A nanobody against a gamma-glutamylcyclotransferase

The site on this gamma-glutamylcyclotransferase from Ectothiorhodospiraceae poses two chemical problems side by side. Its strands present a largely nonpolar surface, which a binder must cover, while an adjoining loop carries charges and backbone groups that need partners if they are to give up water. Every structure and outcome here was computed rather than measured.

The target: MTHATDELMLYFAYGSNMSSARLRARVAGAYPVGIGLLVGYRLAFHVLSRKDGSAKCDAYYTGREADAVYGVLFSLPASELAVLDRYEGHPHLYERGVVEVLRPDGAQWEAQTYIGRQAVAGLRPLDWYREHVLRGAREHELPEAYVAQLAAVAADRDTDAERRARELAIYAPA

The starting nanobody: DVQLQASGGGSVQAGGSLRLSCVASQNLSSFDFMGWYRQVPGSQRERVALIYDEFVLYAGSVEGRFTISRDNAKNSIYLQMNNLKPEDSAVYYCRAGSSNDYWGQGTQVTVSS

Here is the predicted structure of the unmutated complex.
């Protein structure tokens, strides 16, 4: 009988996975399609990482048209979605769901994304995590004002120098 | 202190066109979003067209007939309304914002059948 082909899925990244180098290290079949806008959500650094105790990105639903989250749409094989789920700590840390993403041409595309399950107050991201977000935002040329807002987010220097070096190694020249 | 001045409303027969204008008291680049809403008496204001940088979002009922645009040199936002229908009759408001939202005064559009 027919063998199922591995269909491509759309994934909307708005945090550290906007960095193609970071995402592809985890999900080799991921390729950027273009930028998008998630209207009715606000970017927040309030998802607690159990690995390092710091904040990770969330797209927090507000329902307000004044609130929007910029990000990058990637295509990836459906078979690799389980790999991405593991890195996102789904279902315990992030819940995966379908959202409508606005494209520059006005089209709205359905894409998978990850939403934090709990908001934790008083957290800051580590500096290398913010750097991943910034590198991704600059790589895909998100609006300059949005990039400036990301750069202004208060971050803590990671006192674990080995972890910091490991995380940032993907951006070192070859 | 931001001020938005909307104009260009009026009466037109169905099938006609109007162009609304909204002049801001500061550079448009200082806003995260801007656009147009409309309100019929007894209803809430509804989105007509919004700009987020290079992204544009239209209400489904106006897509293909209305075009939002901006002219940074004139600090102005426009709404070109073509093929107007009686159901487009409303007070039209411009809106712009960043951390705060600002609204212009309304301009009446009346479309007769």
């Amino acid at each position: 009988m027919t063998h199922a082909t591995d269909e491509l899925m759309l994934y909307f990244a708005y945090g550290s996975n906007m960095s193609s180098a970071r995402l592809r290290a985890r999900v080799a079949g991921a390729y950027p399609v273009g930028i998008g806008l998630l209207v009715g959500y606000r970017l927040a650094f309030h998802v607690l990482s159990r690995k390092d105790g710091s904040a990770k990105c969330d797209a927090y639903y507000t329902g307000r048209e004044a609130d929007a989250v910029y990000g990058v749409l990637f295509s990836l094989p459906a078979s690799e979605l389980a790999v991405l789920d593991r890195y996102e700590g789904h279902p315990h840390l992030y819940e995966r769901g379908v959202v409508e993403v606005l494209r520059p041409d006005g089209a709205q595309w359905e894409a998978q994304t990850y939403i934090g399950r709990q908001a934790v107050a008083g957290l800051r991201p580590l500096d290398w995590y913010r750097e991943h977000v910034l590198r991704g935002a600059r790589e895909h040329e998100l609006p300059e004002a949005y990039v400036a807002q990301l750069a202004a987010v208060a971050a803590d220097r990671d006192t674990d120098a080995e972890r910091r070096a490991r995380e940032l190694a993907i951006y070192a020249p070859a | 202190d931001v001020q938005l001045q909307a104009s260009g409303g009026g009466s037109v027969q169905a099938g006609g066109s109007l162009r609304l204008s909204c002049v801001a008291s500061q550079n448009l680049s200082s806003f995260d979003f801007m656009g147009w809403y409309r309100q019929v008496p007894g209803s809430q204001r509804e989105r007509v067209a919004l700009i987020y940088d290079e992204f544009v979002l239209y209400a489904g009922s106006v897509e293909g007939r209305f075009t939002i645009s901006r002219d940074n040199a004139k600090n102005s936002i426009y709404l070109q309304m073509n093929n107007l229908k009686p159901e487009d009759s409303a007070v039209y408001y411009c809106r712009a914002g960043s951390s705060n939202d600002y609204w212009g005064q309304g301009t009446q559009v009346t479309v007769s059948s």

Numbering runs sequentially along each chain, not by an antibody scheme. At the start, the binder's CDR2 lay across the strands, with F55 against target I35, G36, L37, Y70, L102, R103 and P104, and Y52 against L37, V39 and A68. Binder framework residues Y37 and R47 held the target loop's E65 by a hydrogen bond and a salt bridge. Each design was made from the best so far, the incumbent, and compared with it.

1. R95M/D101P greatly weakened predicted affinity, leaving no reliable pose. In the binder's CDR3, R95 had only grazed target E65, and D101 target A66. Removing a positive charge near E65 may have hurt, or proline may have distorted the loop; the pair could not separate these. The starting design stayed.

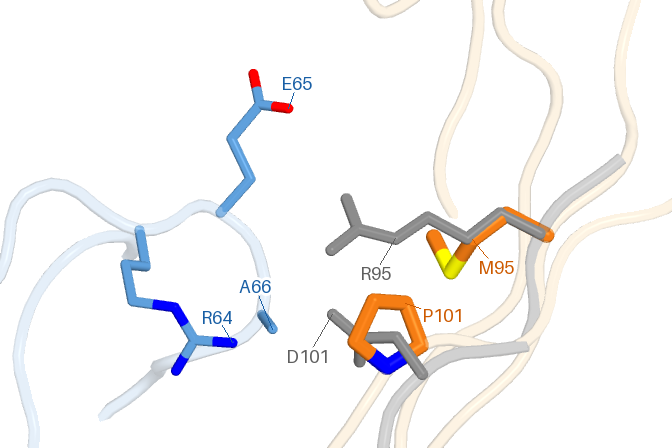
R95M/D101P overlaid on the incumbent's pose near target R64, E65 and A66, with old side chains gray, new ones orange and target residues blue. Here and below, any dashes link polar atoms that lie close in one sampled model; some don't hold up in repeat predictions, and the text doesn't count them.

2. S29L/F33L, in CDR1, was favorable for predicted binding and became the incumbent. Binder position 29 made no lasting contact either way. F33 had rested on target A66, whereas L33 reached both A66 and E65, and binder L50 eased off E65. Leucine may have fitted this loop better than a rigid ring, though neither swap was tested alone.

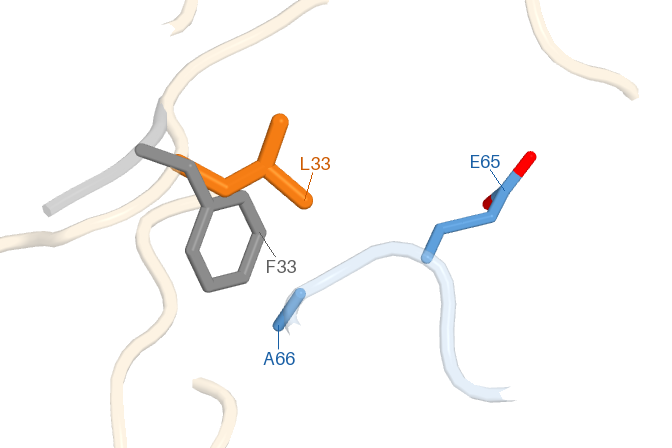
F33L beside target E65 and A66.

3. Under E54D/F55L, modelled binding was far worse, with no dependable pose, and both swaps were dropped. Binder E54 had merely brushed target P104, while F55 had bridged the nonpolar patch from I35 to P104. That made the lost ring the likelier cause, although the shorter acid could have contributed.

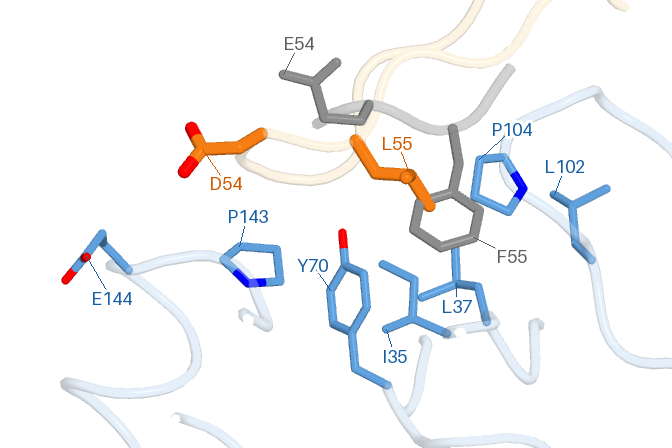
E54D/F55L with target I35, L37, Y70, L102, P104, P143 and E144.

4. F55I alone sharply lowered predicted affinity and was discarded. No convincing pose remained. Isoleucine kept the binder position hydrophobic, but its short, branched side chain presumably could not cover target L37, Y70 and L102 as a flat ring had.

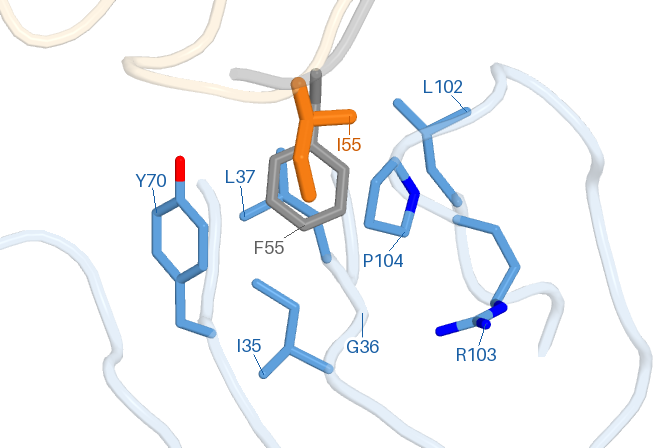
F55I amid target I35, G36, L37, Y70, L102, R103 and P104.

5. F55E was strongly unfavorable for computed binding, and the incumbent stood. The binder again found no reliable placement. Glutamate gave up the ring and brought a charge to a mostly nonpolar patch, where shedding water would be costly; nearby target R103 apparently offered no rescue.

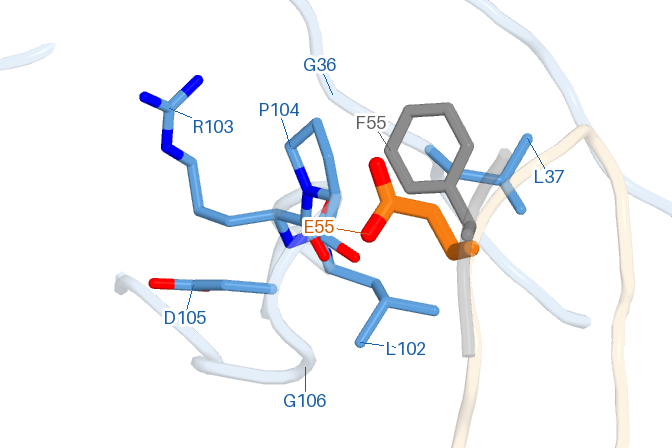
F55E overlaid on the incumbent's pose, with target G36, L37 and L102 through G106.

6. With F55W, predicted binding was much worse, and the swap was set aside. Even an aromatic replacement gave no trustworthy pose, perhaps because the indole was too large for the space between target L37 and P104. Taken together, the swaps at binder position 55 suggested a need for phenylalanine's particular size and shape.

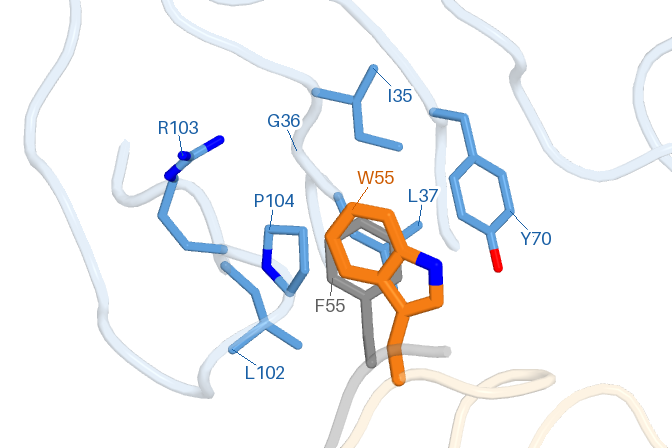
F55W amid target I35, G36, L37, Y70, L102, R103 and P104.

7. S30N/D32N improved predicted affinity and was carried forward. In CDR1, position 30 stayed clear of the target. Binder D32 had only skimmed target A66 and Q149, but N32 hydrogen-bonded to the A66 backbone. An amide can donate a hydrogen bond where a carboxylate cannot, a plausible source of the gain, though the two swaps came together.

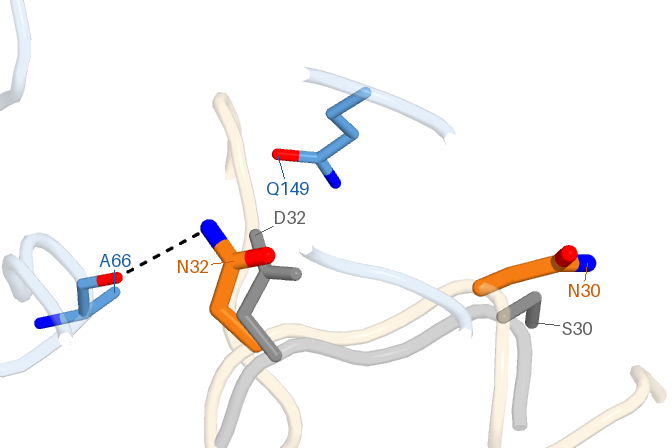
S30N/D32N with target A66 and Q149.

8. L50K/Y52W was unfavorable for modelled binding and was not kept. Binder L50 had hardly reached target E65, and K50 made a salt bridge to it. W52 retained tyrosine's contacts with target L37, V39 and the E65 backbone but traded A68 for L102. Binder D53 gained a hydrogen bond to target Y70, while binder L57 lost target L102 and binder D101 lost a salt bridge to target R64. The bulkier ring may have displaced its neighbors; in any case, the new polar bonds did not compensate.

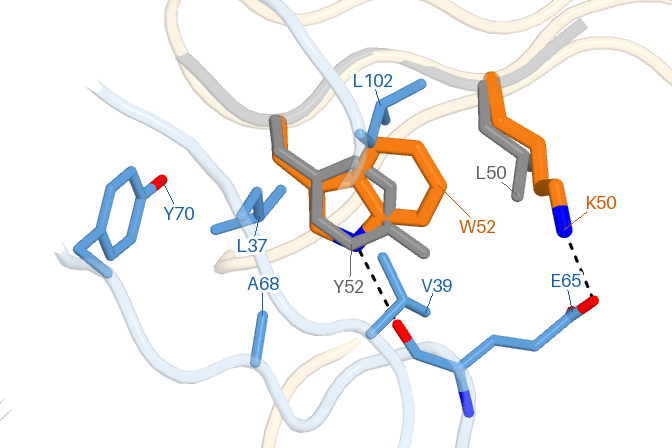
L50K/Y52W with target L37, V39, E65, A68, Y70 and L102.

9. Under E54G, predicted binding was better, making this the incumbent. Binder position 54 scarcely met target P104 before or after. Its CDR2 neighbors gained instead: D53 formed a backbone hydrogen bond with target Y70, and V56 a backbone-to-backbone bond with target P104. Glycine allows backbone angles that other residues resist, and probably let the turn settle against the target.

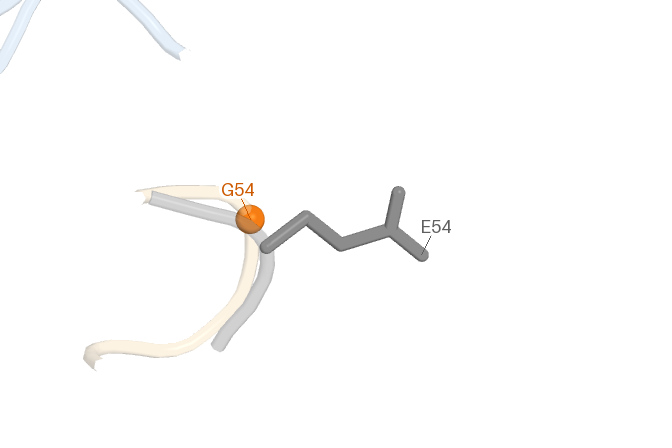
E54G, with no target residue near enough to be drawn.

10. L33H/Y52T severely weakened predicted affinity and was rejected. The complex had no credible pose. Binder L33 had lain against target E65 and A66, while Y52 had covered L37, V39 and A68 and hydrogen-bonded to the E65 backbone. Threonine was probably too short for those jobs, and histidine made position 33 more polar, but their shares of the loss were unresolved.

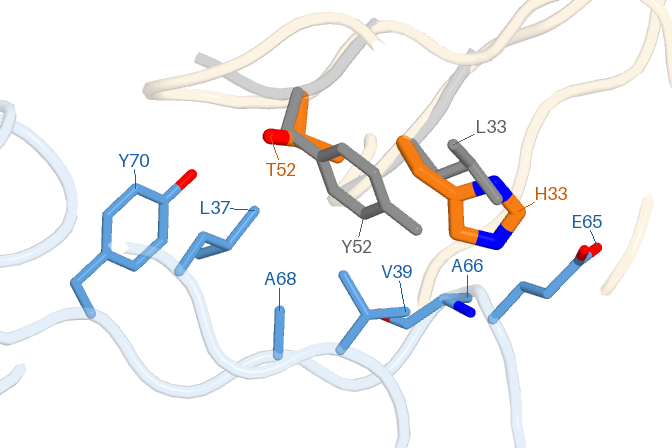
L33H/Y52T overlaid on the incumbent's pose, with target L37, V39, E65, A66, A68 and Y70.

11. D53G/S98M was highly unfavorable for computed binding, so neither swap was retained. Both backbone hydrogen bonds survived, from binder position 53 to target Y70 and from CDR3 position 98 to target R64. Only D53's packing against target P143 disappeared, which hardly explained so large a drop. Two consecutive glycines may have left CDR2 too loose, or methionine may have been at fault.

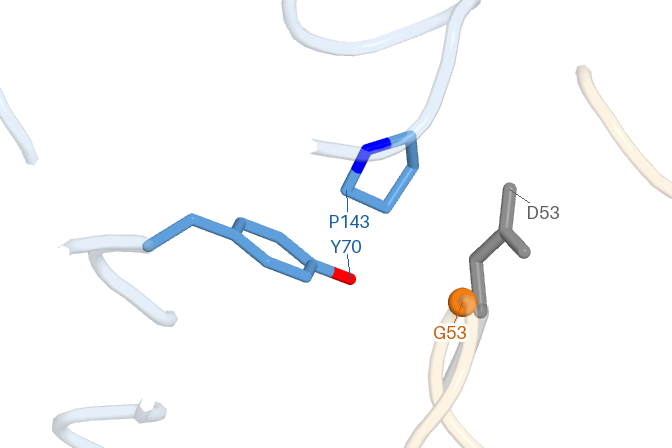
D53G beside target Y70 and P143.

12. With N32L, modelled binding was worse, and asparagine stayed. The binder's leucine lay against target A66, D67 and A68 but could not make the hydrogen bond to the A66 backbone. Broader contact seemed worth less here than one well-placed polar bond.

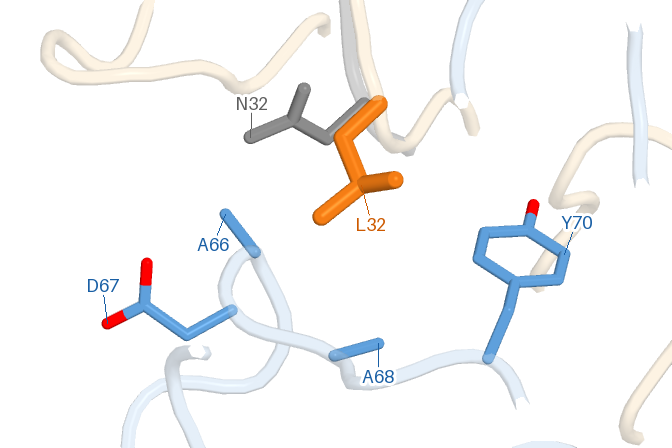
N32L with target A66, D67, A68 and Y70.

13. N32D/Y52N greatly reduced predicted affinity and was dropped. No reliable pose was found. The binder lost both the donor facing target A66 and the ring covering L37, V39 and A68. Earlier designs had docked with D32, so suspicion fell mainly on position 52.

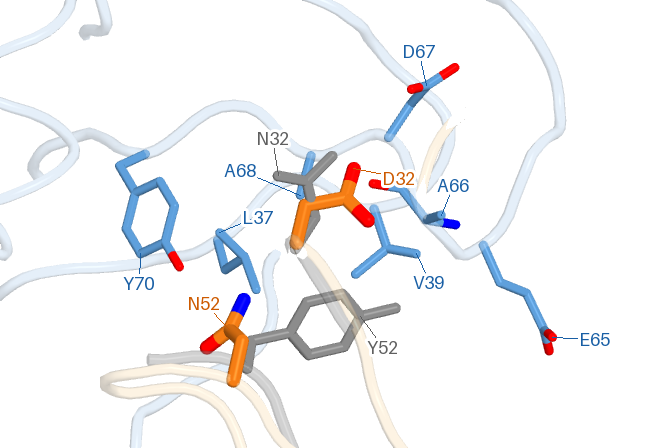
N32D/Y52N overlaid on the incumbent's pose, with target L37, V39, E65 through A68, and Y70.

14. L33N was unfavorable for predicted binding, and leucine remained. The binder's asparagine exchanged packing on target E65 and A66 for a hydrogen bond to the E65 backbone, and binder L50 moved back against E65. Meanwhile binder R95 lost the salt bridge it had by then formed with E65, and binder V56 lost its bond to target P104. A local polar gain apparently unsettled the wider interface.

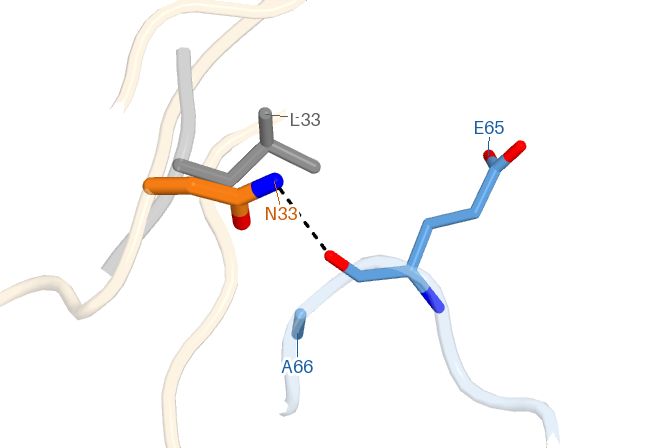
L33N beside target E65 and A66.

15. Under D53E/R95D, computed binding was far worse, and the incumbent held. Binder E53 preserved the contacts with target Y70 and P143. D95, however, lost arginine's salt bridge to target E65 and made no lasting contact, and binder Y37's hydrogen bond to E65 went too. Repulsion between the acids was the natural reading, though D53E was not tested alone.

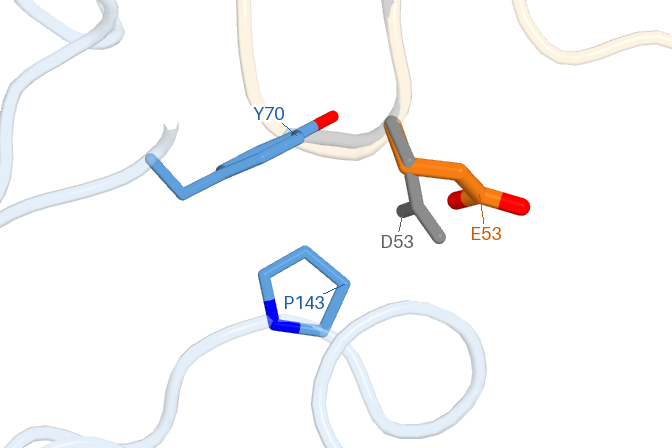
D53E beside target Y70 and P143.

16. Y52N alone drastically weakened predicted affinity and was not adopted. The binder had no dependable pose even with N32 intact, so this swap was enough to account for the collapse of design 13. A small amide presumably could not both cover target L37, V39 and A68 and reach the E65 backbone.

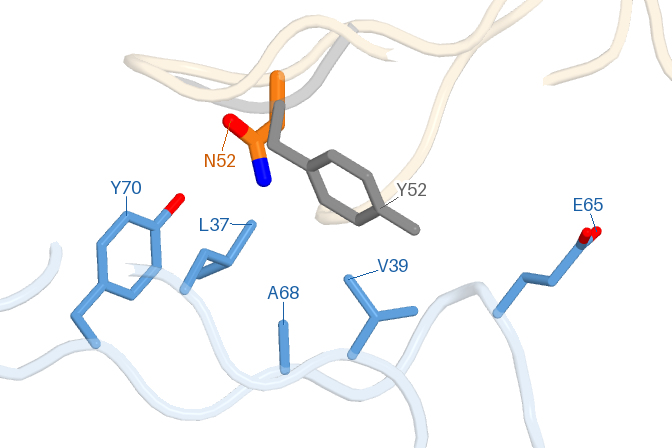
Y52N overlaid on the incumbent's pose, with target L37, V39, E65, A68 and Y70.

The best overall was design 9, carrying S29L/S30N/D32N/F33L/E54G. It had a confidently modelled interface and was predicted to bind far better than the start.

Its sequence: DVQLQASGGGSVQAGGSLRLSCVASQNLLNFNLMGWYRQVPGSQRERVALIYDGFVLYAGSVEGRFTISRDNAKNSIYLQMNNLKPEDSAVYYCRAGSSNDYWGQGTQVTVSS

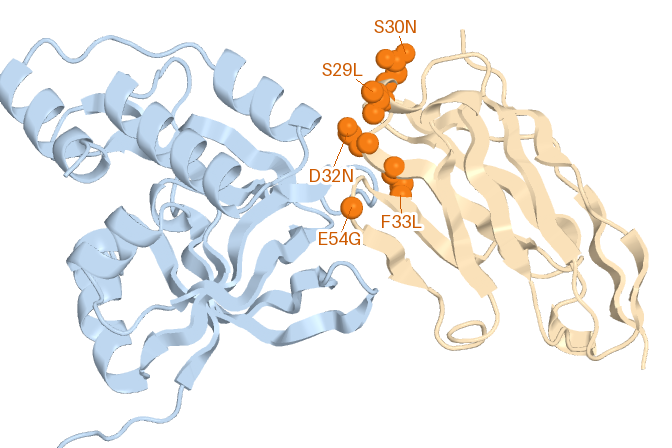
The final complex, with the target pale blue, the binder pale orange and side chains that differ from the start as orange spheres.

On the target's strands, the predictions favored two closely fitted binder rings: F55 on the patch around L37, Y70, L102 and P104, and Y52 over L37, V39 and A68. Every design replacing either fared worse, whether with a smaller, polar or larger side chain. Between them they favored glycine at 54, with binder D53 and V56 making backbone bonds to target Y70 and P104, and binder L57 resting on target L102.

At the target loop, they favored an amide at binder position 32 for the A66 backbone, leucine at 33 against E65 and A66, and binder Y37, R47 and R95 around the E65 carboxylate, with S98 making a backbone bond to target R64. They argued against leucine at 32, a polar residue at 33 and, less cleanly, giving up the positive charge at 95. An added salt bridge or hydrogen bond brought no predicted benefit when established contacts were lost along with it.